Mutations in a minibinder against a SoFic-like protein

The target is an adenylyltransferase SoFic-like C-terminal domain-containing protein from Pseudomonadota.

Target sequence: MLSAVEETALWTCGKISAIRSLSEHTAQFVRDRLPKTYSRELVDVIFEQPYCRISNVVDKEIAQRQAASRYLKDLVSIDVLQEAQVGKEKLFIHPRLMRLLAHDSNDFKRYA

Starting binder sequence: MSFEELAARVRRALARVRERPSDEAVDDFNRAVGELSRAASSDPQRFTVGFLKAEFLEIMLAASQ

The predicted pose of the binder on its target:
Amino acid sequence: MLSAVEETALWTCGKISAIRSLSEHTAQFVRDRLPKTYSRELVDVIFEQPYCRISNVVDKEIAQRQAASRYLKDLVSIDVLQEAQVGKEKLFIHPRLMRLLAHDSNDFKRYA
Amino acid sequence: MSFEELAARVRRALARVRERPSDEAVDDFNRAVGELSRAASSDPQRFTVGFLKAEFLEIMLAASQ
């Protein structure tokens, strides 16, 4: 009954559920604060990994380079993303997602 | 190559980054995790990729002090 496989599956389901909740909360916040920048596709890209590059947005065909950069900087301006130097690269970190992935807690800080 | 074999490659690359986050080690990690990401075909597999990327980020941010 208490198998390692069953416990891992429950832990994974809990994380996926928390990430979905964060995704919906983030989408609502971006839509409300940045209606011109908002798209479902942009929110989906920033939830594929806990950091992204301008190329991630371009490669998903959401926007060309200039607009992609502007969209990511707009998300920084409302504290959804954070620019940081990681090694020799400057990345757009998704702090709430990073914490959900890196820690056991399924709680996240809500937006303003 | 199977998703599990690709994931093992990423874990070995991550161990090298943890030991010493050189430009070469980071480049190797980025290549390996990119291949793993392209091979992911289920939600649990995509979660695994995300988890490994989060671990990388934690290592690199800690190294920058």

None of these binders has been made or assayed, and all structures and outcomes are computed predictions.

Trial 1 combines Asp23→Trp and Leu61→Glu in the binder and scores below the starting design. Originally, Asp23 in helix 2 forms a salt bridge with target Lys88, and Leu61 in helix 3 rests against target Ile93. The variant cannot be placed reliably on the target. Removing a charge partner and putting a carboxylate beside a hydrophobic residue could each be costly, but their effects are not separated here. The starting sequence remains the working design.

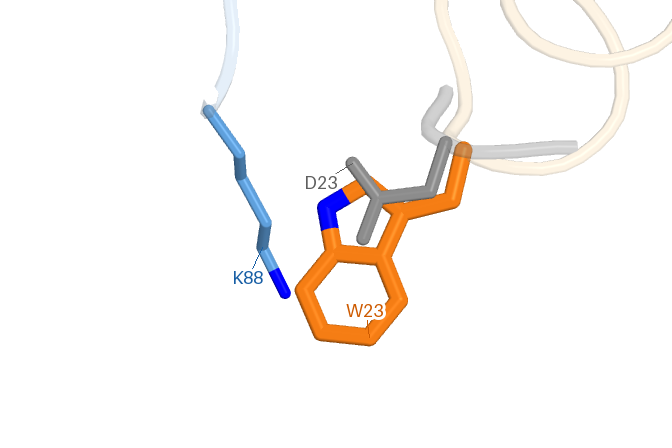
Asp23→Trp near target Lys88, with the variant overlaid on the earlier pose, the old side chain gray, the new one orange and the target residue blue. These views use one predicted model apiece and draw its polar contacts as dashes; the discussion ignores those that don't recur across predictions.

Trial 2, Gly50→Arg, scores far above the working design. The glycine, in helix 3, only grazes target Pro50 and Leu101. Arginine lies against target Glu48 and Leu101 and donates a hydrogen bond to the backbone of target Phe47. The gain plausibly comes from engaging this underused surface, and perhaps also from replacing a flexible glycine within a helix. The mutation is carried forward.

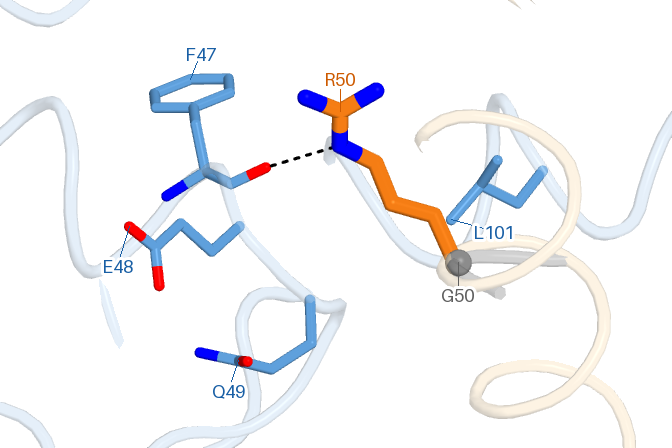
Gly50→Arg with target Phe47, Glu48, Gln49 and Leu101.

In trial 3, Asp23→Ala scores far below the working design. The salt bridge to target Lys88 disappears, and alanine finds no lasting contact in its place. Binder Lys53 also loses touch with target Pro50. Because this mutation stands alone, it suggests that the charge pair is an important anchor for helix 2.

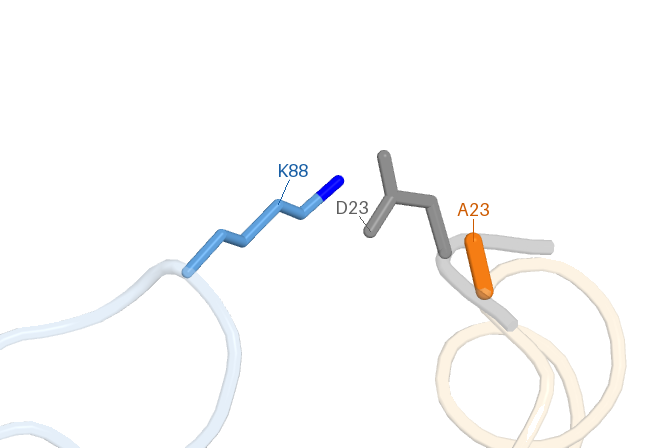
Asp23→Ala beside target Lys88.

Trial 4 pairs Leu57→Gln with Glu58→Leu, and the result scores far below the working design. Before the change, Leu57 in helix 3 nestles among target Tyr51, Val86, Ile93 and Met98, while its neighbor Glu58 touches target Met98. Afterward, no dependable bound arrangement emerges. A polar amide probably suits that hydrophobic cluster poorly, although the mutation at position 58 may share the blame.

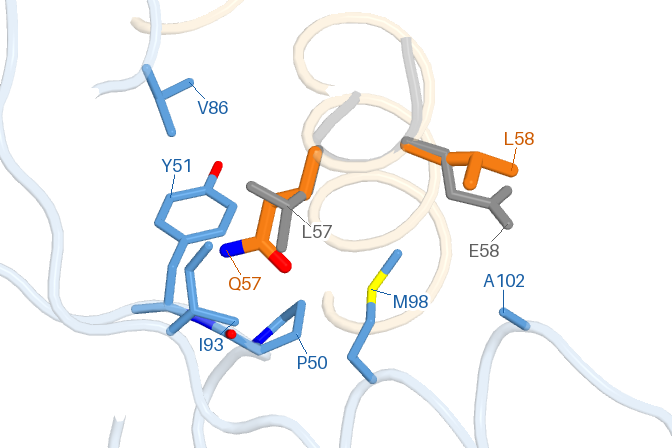
Leu57→Gln and Glu58→Leu overlaid on the earlier pose, with target Pro50, Tyr51, Val86, Ile93, Met98 and Ala102.

With Phe56→Tyr, trial 5 scores above the working design. Both the old and the new ring, projecting from helix 3, lean on target Tyr51. The added hydroxyl may suit a partly exposed position, but the contacts do not explain the improvement. Tyr56 joins Arg50 in the working design.

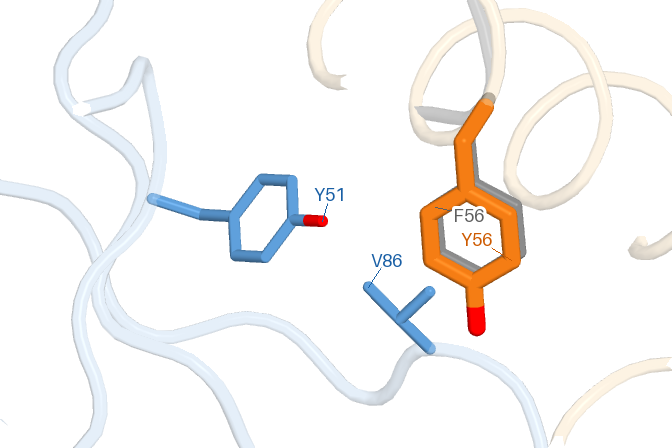
Phe56→Tyr with target Tyr51 and Val86.

Trial 6 introduces Leu61→Tyr and scores far below the working design. Tyrosine gives up the contact with target Ile93, instead meeting target Ala84 and Met98 and hydrogen bonding to target Gln82. Elsewhere, binder Arg50 gains a hydrogen bond to the backbone of target Glu48, but binder Asn30 loses one to target Arg53, and binder Glu58 parts from target Met98. The large ring seems to unsettle the interface more than its new contacts can repay.

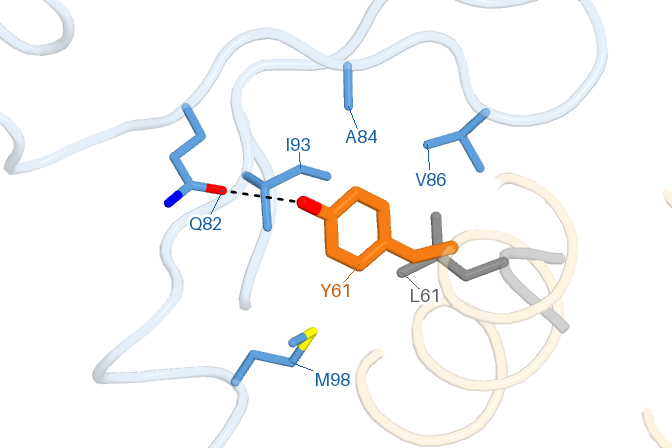
Leu61→Tyr among target Gln82, Ala84, Val86, Ile93 and Met98.

Lys53→Asn, in trial 7, scores far below the working design. The lysine extends from helix 3 along target Gln49, Pro50 and Tyr51, forming a hydrogen bond with the glutamine. With asparagine, the binder's placement becomes uncertain. This shorter side chain may be unable to span the target loop, and it is also less favorable in a helix.

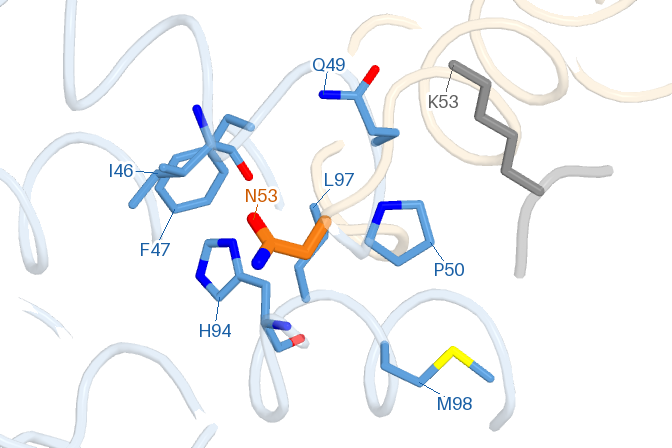
Lys53→Asn overlaid on the earlier pose, with target Ile46, Phe47, Gln49, Pro50, His94, Leu97 and Met98.

Trial 8, Leu57→Ile, scores about level with the working design. Isoleucine keeps the same partners, target Tyr51, Val86, Ile93 and Met98, although binder Tyr56 loses contact with target Tyr51 and binder Leu61 with target Ile93. The cluster appears to accept either branching pattern in a hydrocarbon of this size. Leu57 is retained.

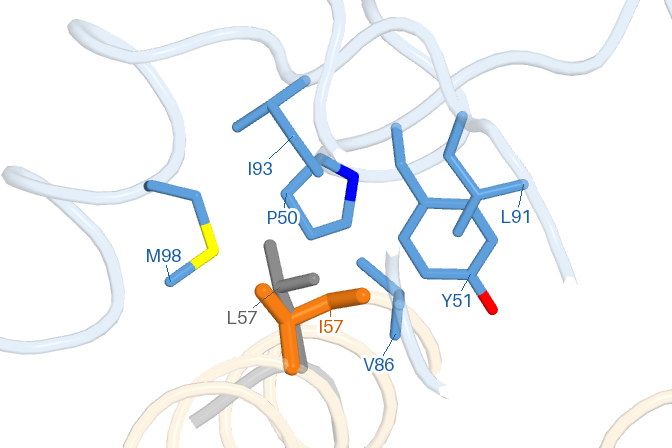
Leu57→Ile among target Pro50, Tyr51, Val86, Leu91, Ile93 and Met98.

In trial 9, the Leu61→Phe variant scores below the working design. Phenylalanine preserves the contact with target Ile93 and also reaches target Ala84 and Val86, so lost contacts do not account for the decline. Taken with the tyrosine result, this suggests that an aromatic ring fits less comfortably than leucine against these target strands.

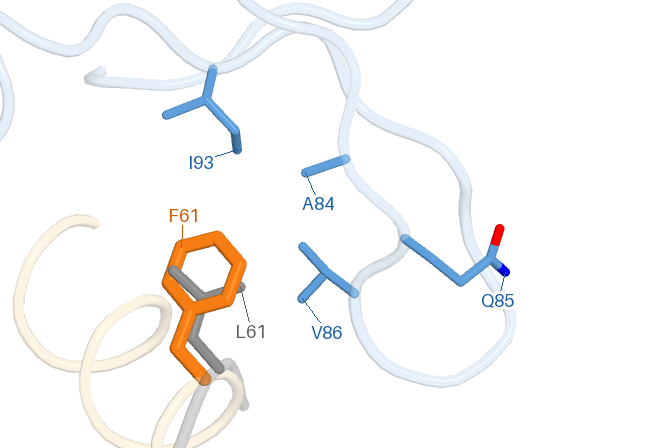
Leu61→Phe with target Ala84, Gln85, Val86 and Ile93.

Trial 10 makes two mutations in binder helix 3, Phe47→Leu and Phe51→Leu, and scores far above the working design. Binder Phe47 spreads over target Trp11, Thr12, Lys15, Ile16, Ile19 and Leu101, whereas Leu47 touches only Thr12 and Lys15. At binder position 51, leucine keeps the contact with target Trp11 and adds target Leu101. Nearby, binder Asp43 now reaches target Ile16, and binder Pro44 meets target Thr12 and Ile16. Smaller side chains may let the start of helix 3 settle more closely against the target helix. Neither mutation can be credited alone, and both are carried forward.

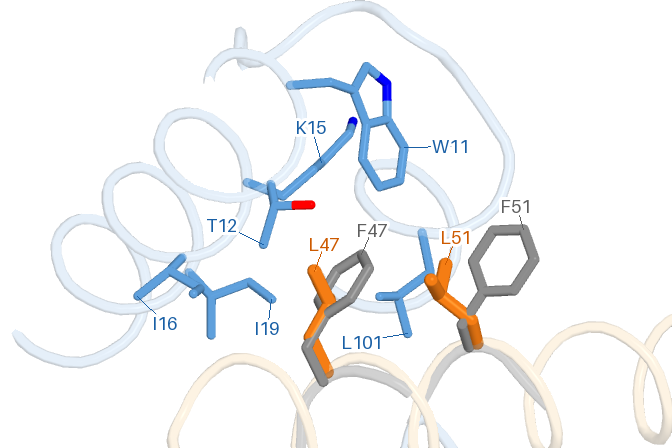
Phe47→Leu and Phe51→Leu with target Trp11, Thr12, Lys15, Ile16, Ile19 and Leu101.

Leu47→Pro follows in trial 11 and scores far below the working design. Proline still touches target Thr12 but exchanges target Lys15 for Ile16. Binder Asp43 loses both its contact with target Ile16 and its salt bridge to target Arg20, and binder Pro44 separates from target Thr12. Proline restricts the backbone and lacks an amide hydrogen, so it probably distorts this end of helix 3.

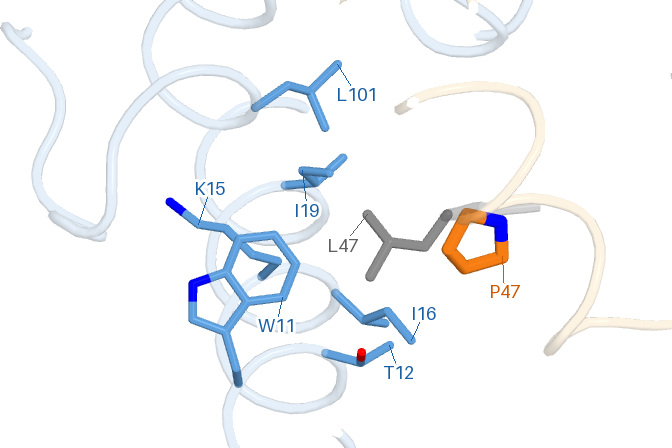
Leu47→Pro with target Trp11, Thr12, Lys15, Ile16, Ile19 and Leu101.

Trial 12, combining Arg50→His and Leu57→Lys, scores far below the working design. In that design, Arg50 lies against target Ile19, Glu48 and Leu101 and bonds to the backbone of target Phe47, while Leu57 occupies the hydrophobic cluster. The variant yields no trustworthy model of the complex. Burying a lysine charge in the cluster is a likely penalty, though the histidine's contribution is unknown.

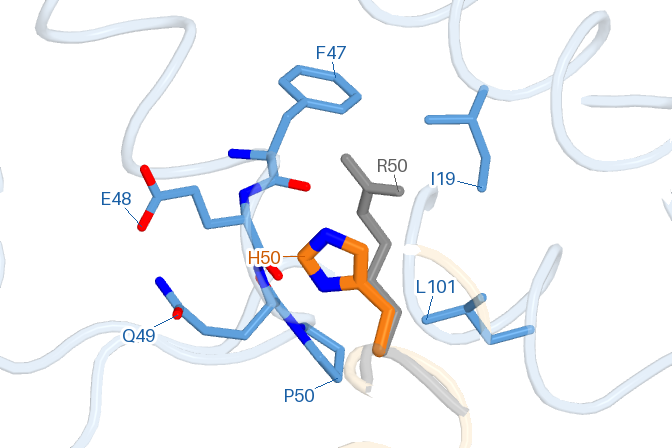
Arg50→His overlaid on the earlier pose, with target Ile19, Phe47, Glu48, Gln49, Pro50 and Leu101.

Together, Arg50→Ser and Lys53→Gln score about the same as the working design in trial 13. Serine covers less surface than arginine, but it still touches target Leu101 and bonds to the target backbone, now at Glu48. Glutamine loses the interactions with target Gln49 while staying against target Pro50 and Tyr51. Neither positive charge seems essential, at least in this combination. A backbone hydrogen bond from position 50 and sufficient reach from position 53 may matter more. The working design keeps Arg50 and Lys53.

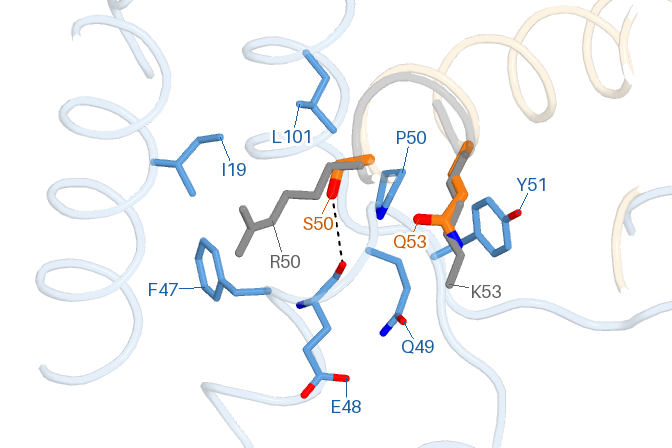
Arg50→Ser and Lys53→Gln with target Ile19, Phe47, Glu48, Gln49, Pro50, Tyr51 and Leu101.

Trial 14 couples Lys53→Tyr with Ala54→Ile and scores below the working design. Tyrosine covers the same loop residues as lysine but lacks the hydrogen bond to target Gln49. Isoleucine retains alanine's contacts with target Met98 and Leu101 and adds target Pro50. Meanwhile, binder Pro44, Arg50 and Glu58 lose their respective contacts with target Thr12, Glu48 and Met98. Since trial 13 tolerates the loss of the same hydrogen bond, added bulk in the middle of helix 3 is the likelier cause, though either mutation could be responsible.

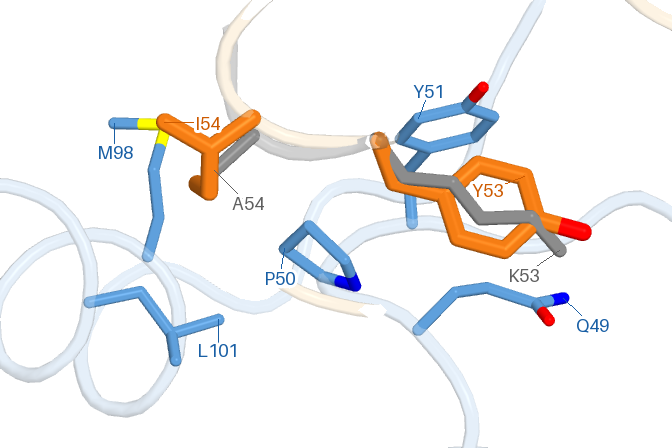
Lys53→Tyr and Ala54→Ile with target Gln49, Pro50, Tyr51, Met98 and Leu101.

In trial 15, Leu61→Val scores roughly even with the working design. Valine touches target Val86 instead of Ile93, and binder Ser64 gains a hydrogen bond to the backbone of target Gly87. In exchange, binder Lys53 loses target Pro50 and binder Leu57 loses target Val86. A smaller aliphatic residue thus appears acceptable where aromatic ones are not. Leu61 stays.

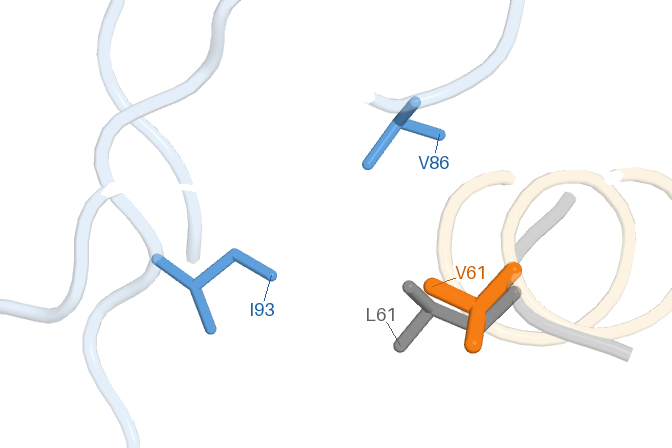
Leu61→Val with target Val86 and Ile93.

Trial 16, Asp43→Ala, scores about on a par with the working design. At the start of helix 3, alanine maintains the contact with target Ile16 but cannot form the salt bridge to target Arg20. That charge pair apparently contributes little, in contrast to the one removed by the same substitution at binder position 23. Asp43 is retained.

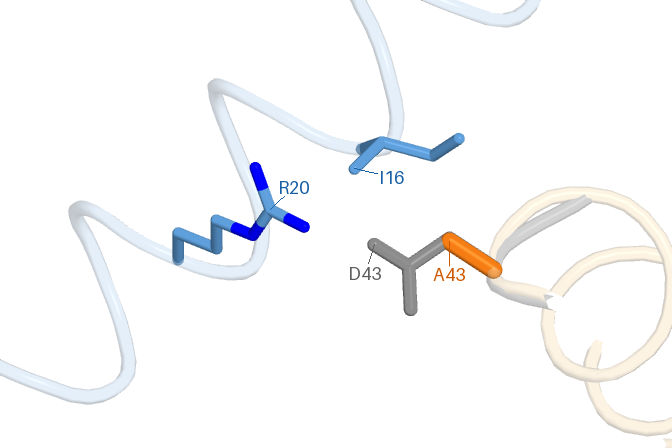
Asp43→Ala with target Ile16 and Arg20.

The best design overall is the one from trial 10, which carries Phe47→Leu, Gly50→Arg, Phe51→Leu and Phe56→Tyr. It scores far above the starting design, and its interface is predicted with confidence.

Final binder sequence: MSFEELAARVRRALARVRERPSDEAVDDFNRAVGELSRAASSDPQRLTVRLLKAEYLEIMLAASQ

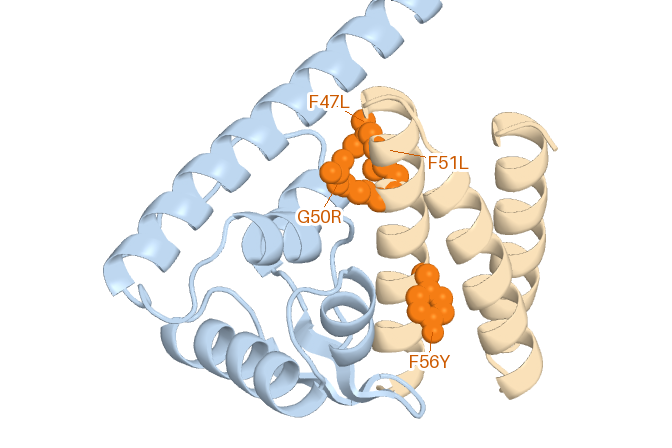
The whole final complex, with the target pale blue, the binder pale orange and the side chains that differ from the start as orange spheres.

The predictions favor a binder that lays helix 3 across the target and supports it from helix 2, where Asp23 pairs with target Lys88 and Asn30 hydrogen bonds to target Arg53. The acidic residue at position 23 matters greatly to predicted binding, whereas the one at position 43 is dispensable. Binder position 57 is best given leucine or isoleucine for the cluster of target Tyr51, Val86, Ile93 and Met98, and position 61 leucine or valine. Leucines at binder positions 47 and 51, taken as a pair, are preferred to phenylalanines against the target helix bearing Trp11.

Around target residues 47 to 51, the predictions favor a side chain at binder position 50 that can hydrogen bond to the backbone, a long, flexible polar residue at 53, and tyrosine over phenylalanine at 56. Arginine with lysine serves at 50 and 53, as does serine with glutamine. The changes to avoid in the binder are proline at 47, glycine at 50, asparagine at 53 and aromatic rings at 61. On the weaker evidence of paired mutations, the predictions also disfavor polar or charged residues at 57, a carboxylate at 61, and extra bulk at 53 and 54 together.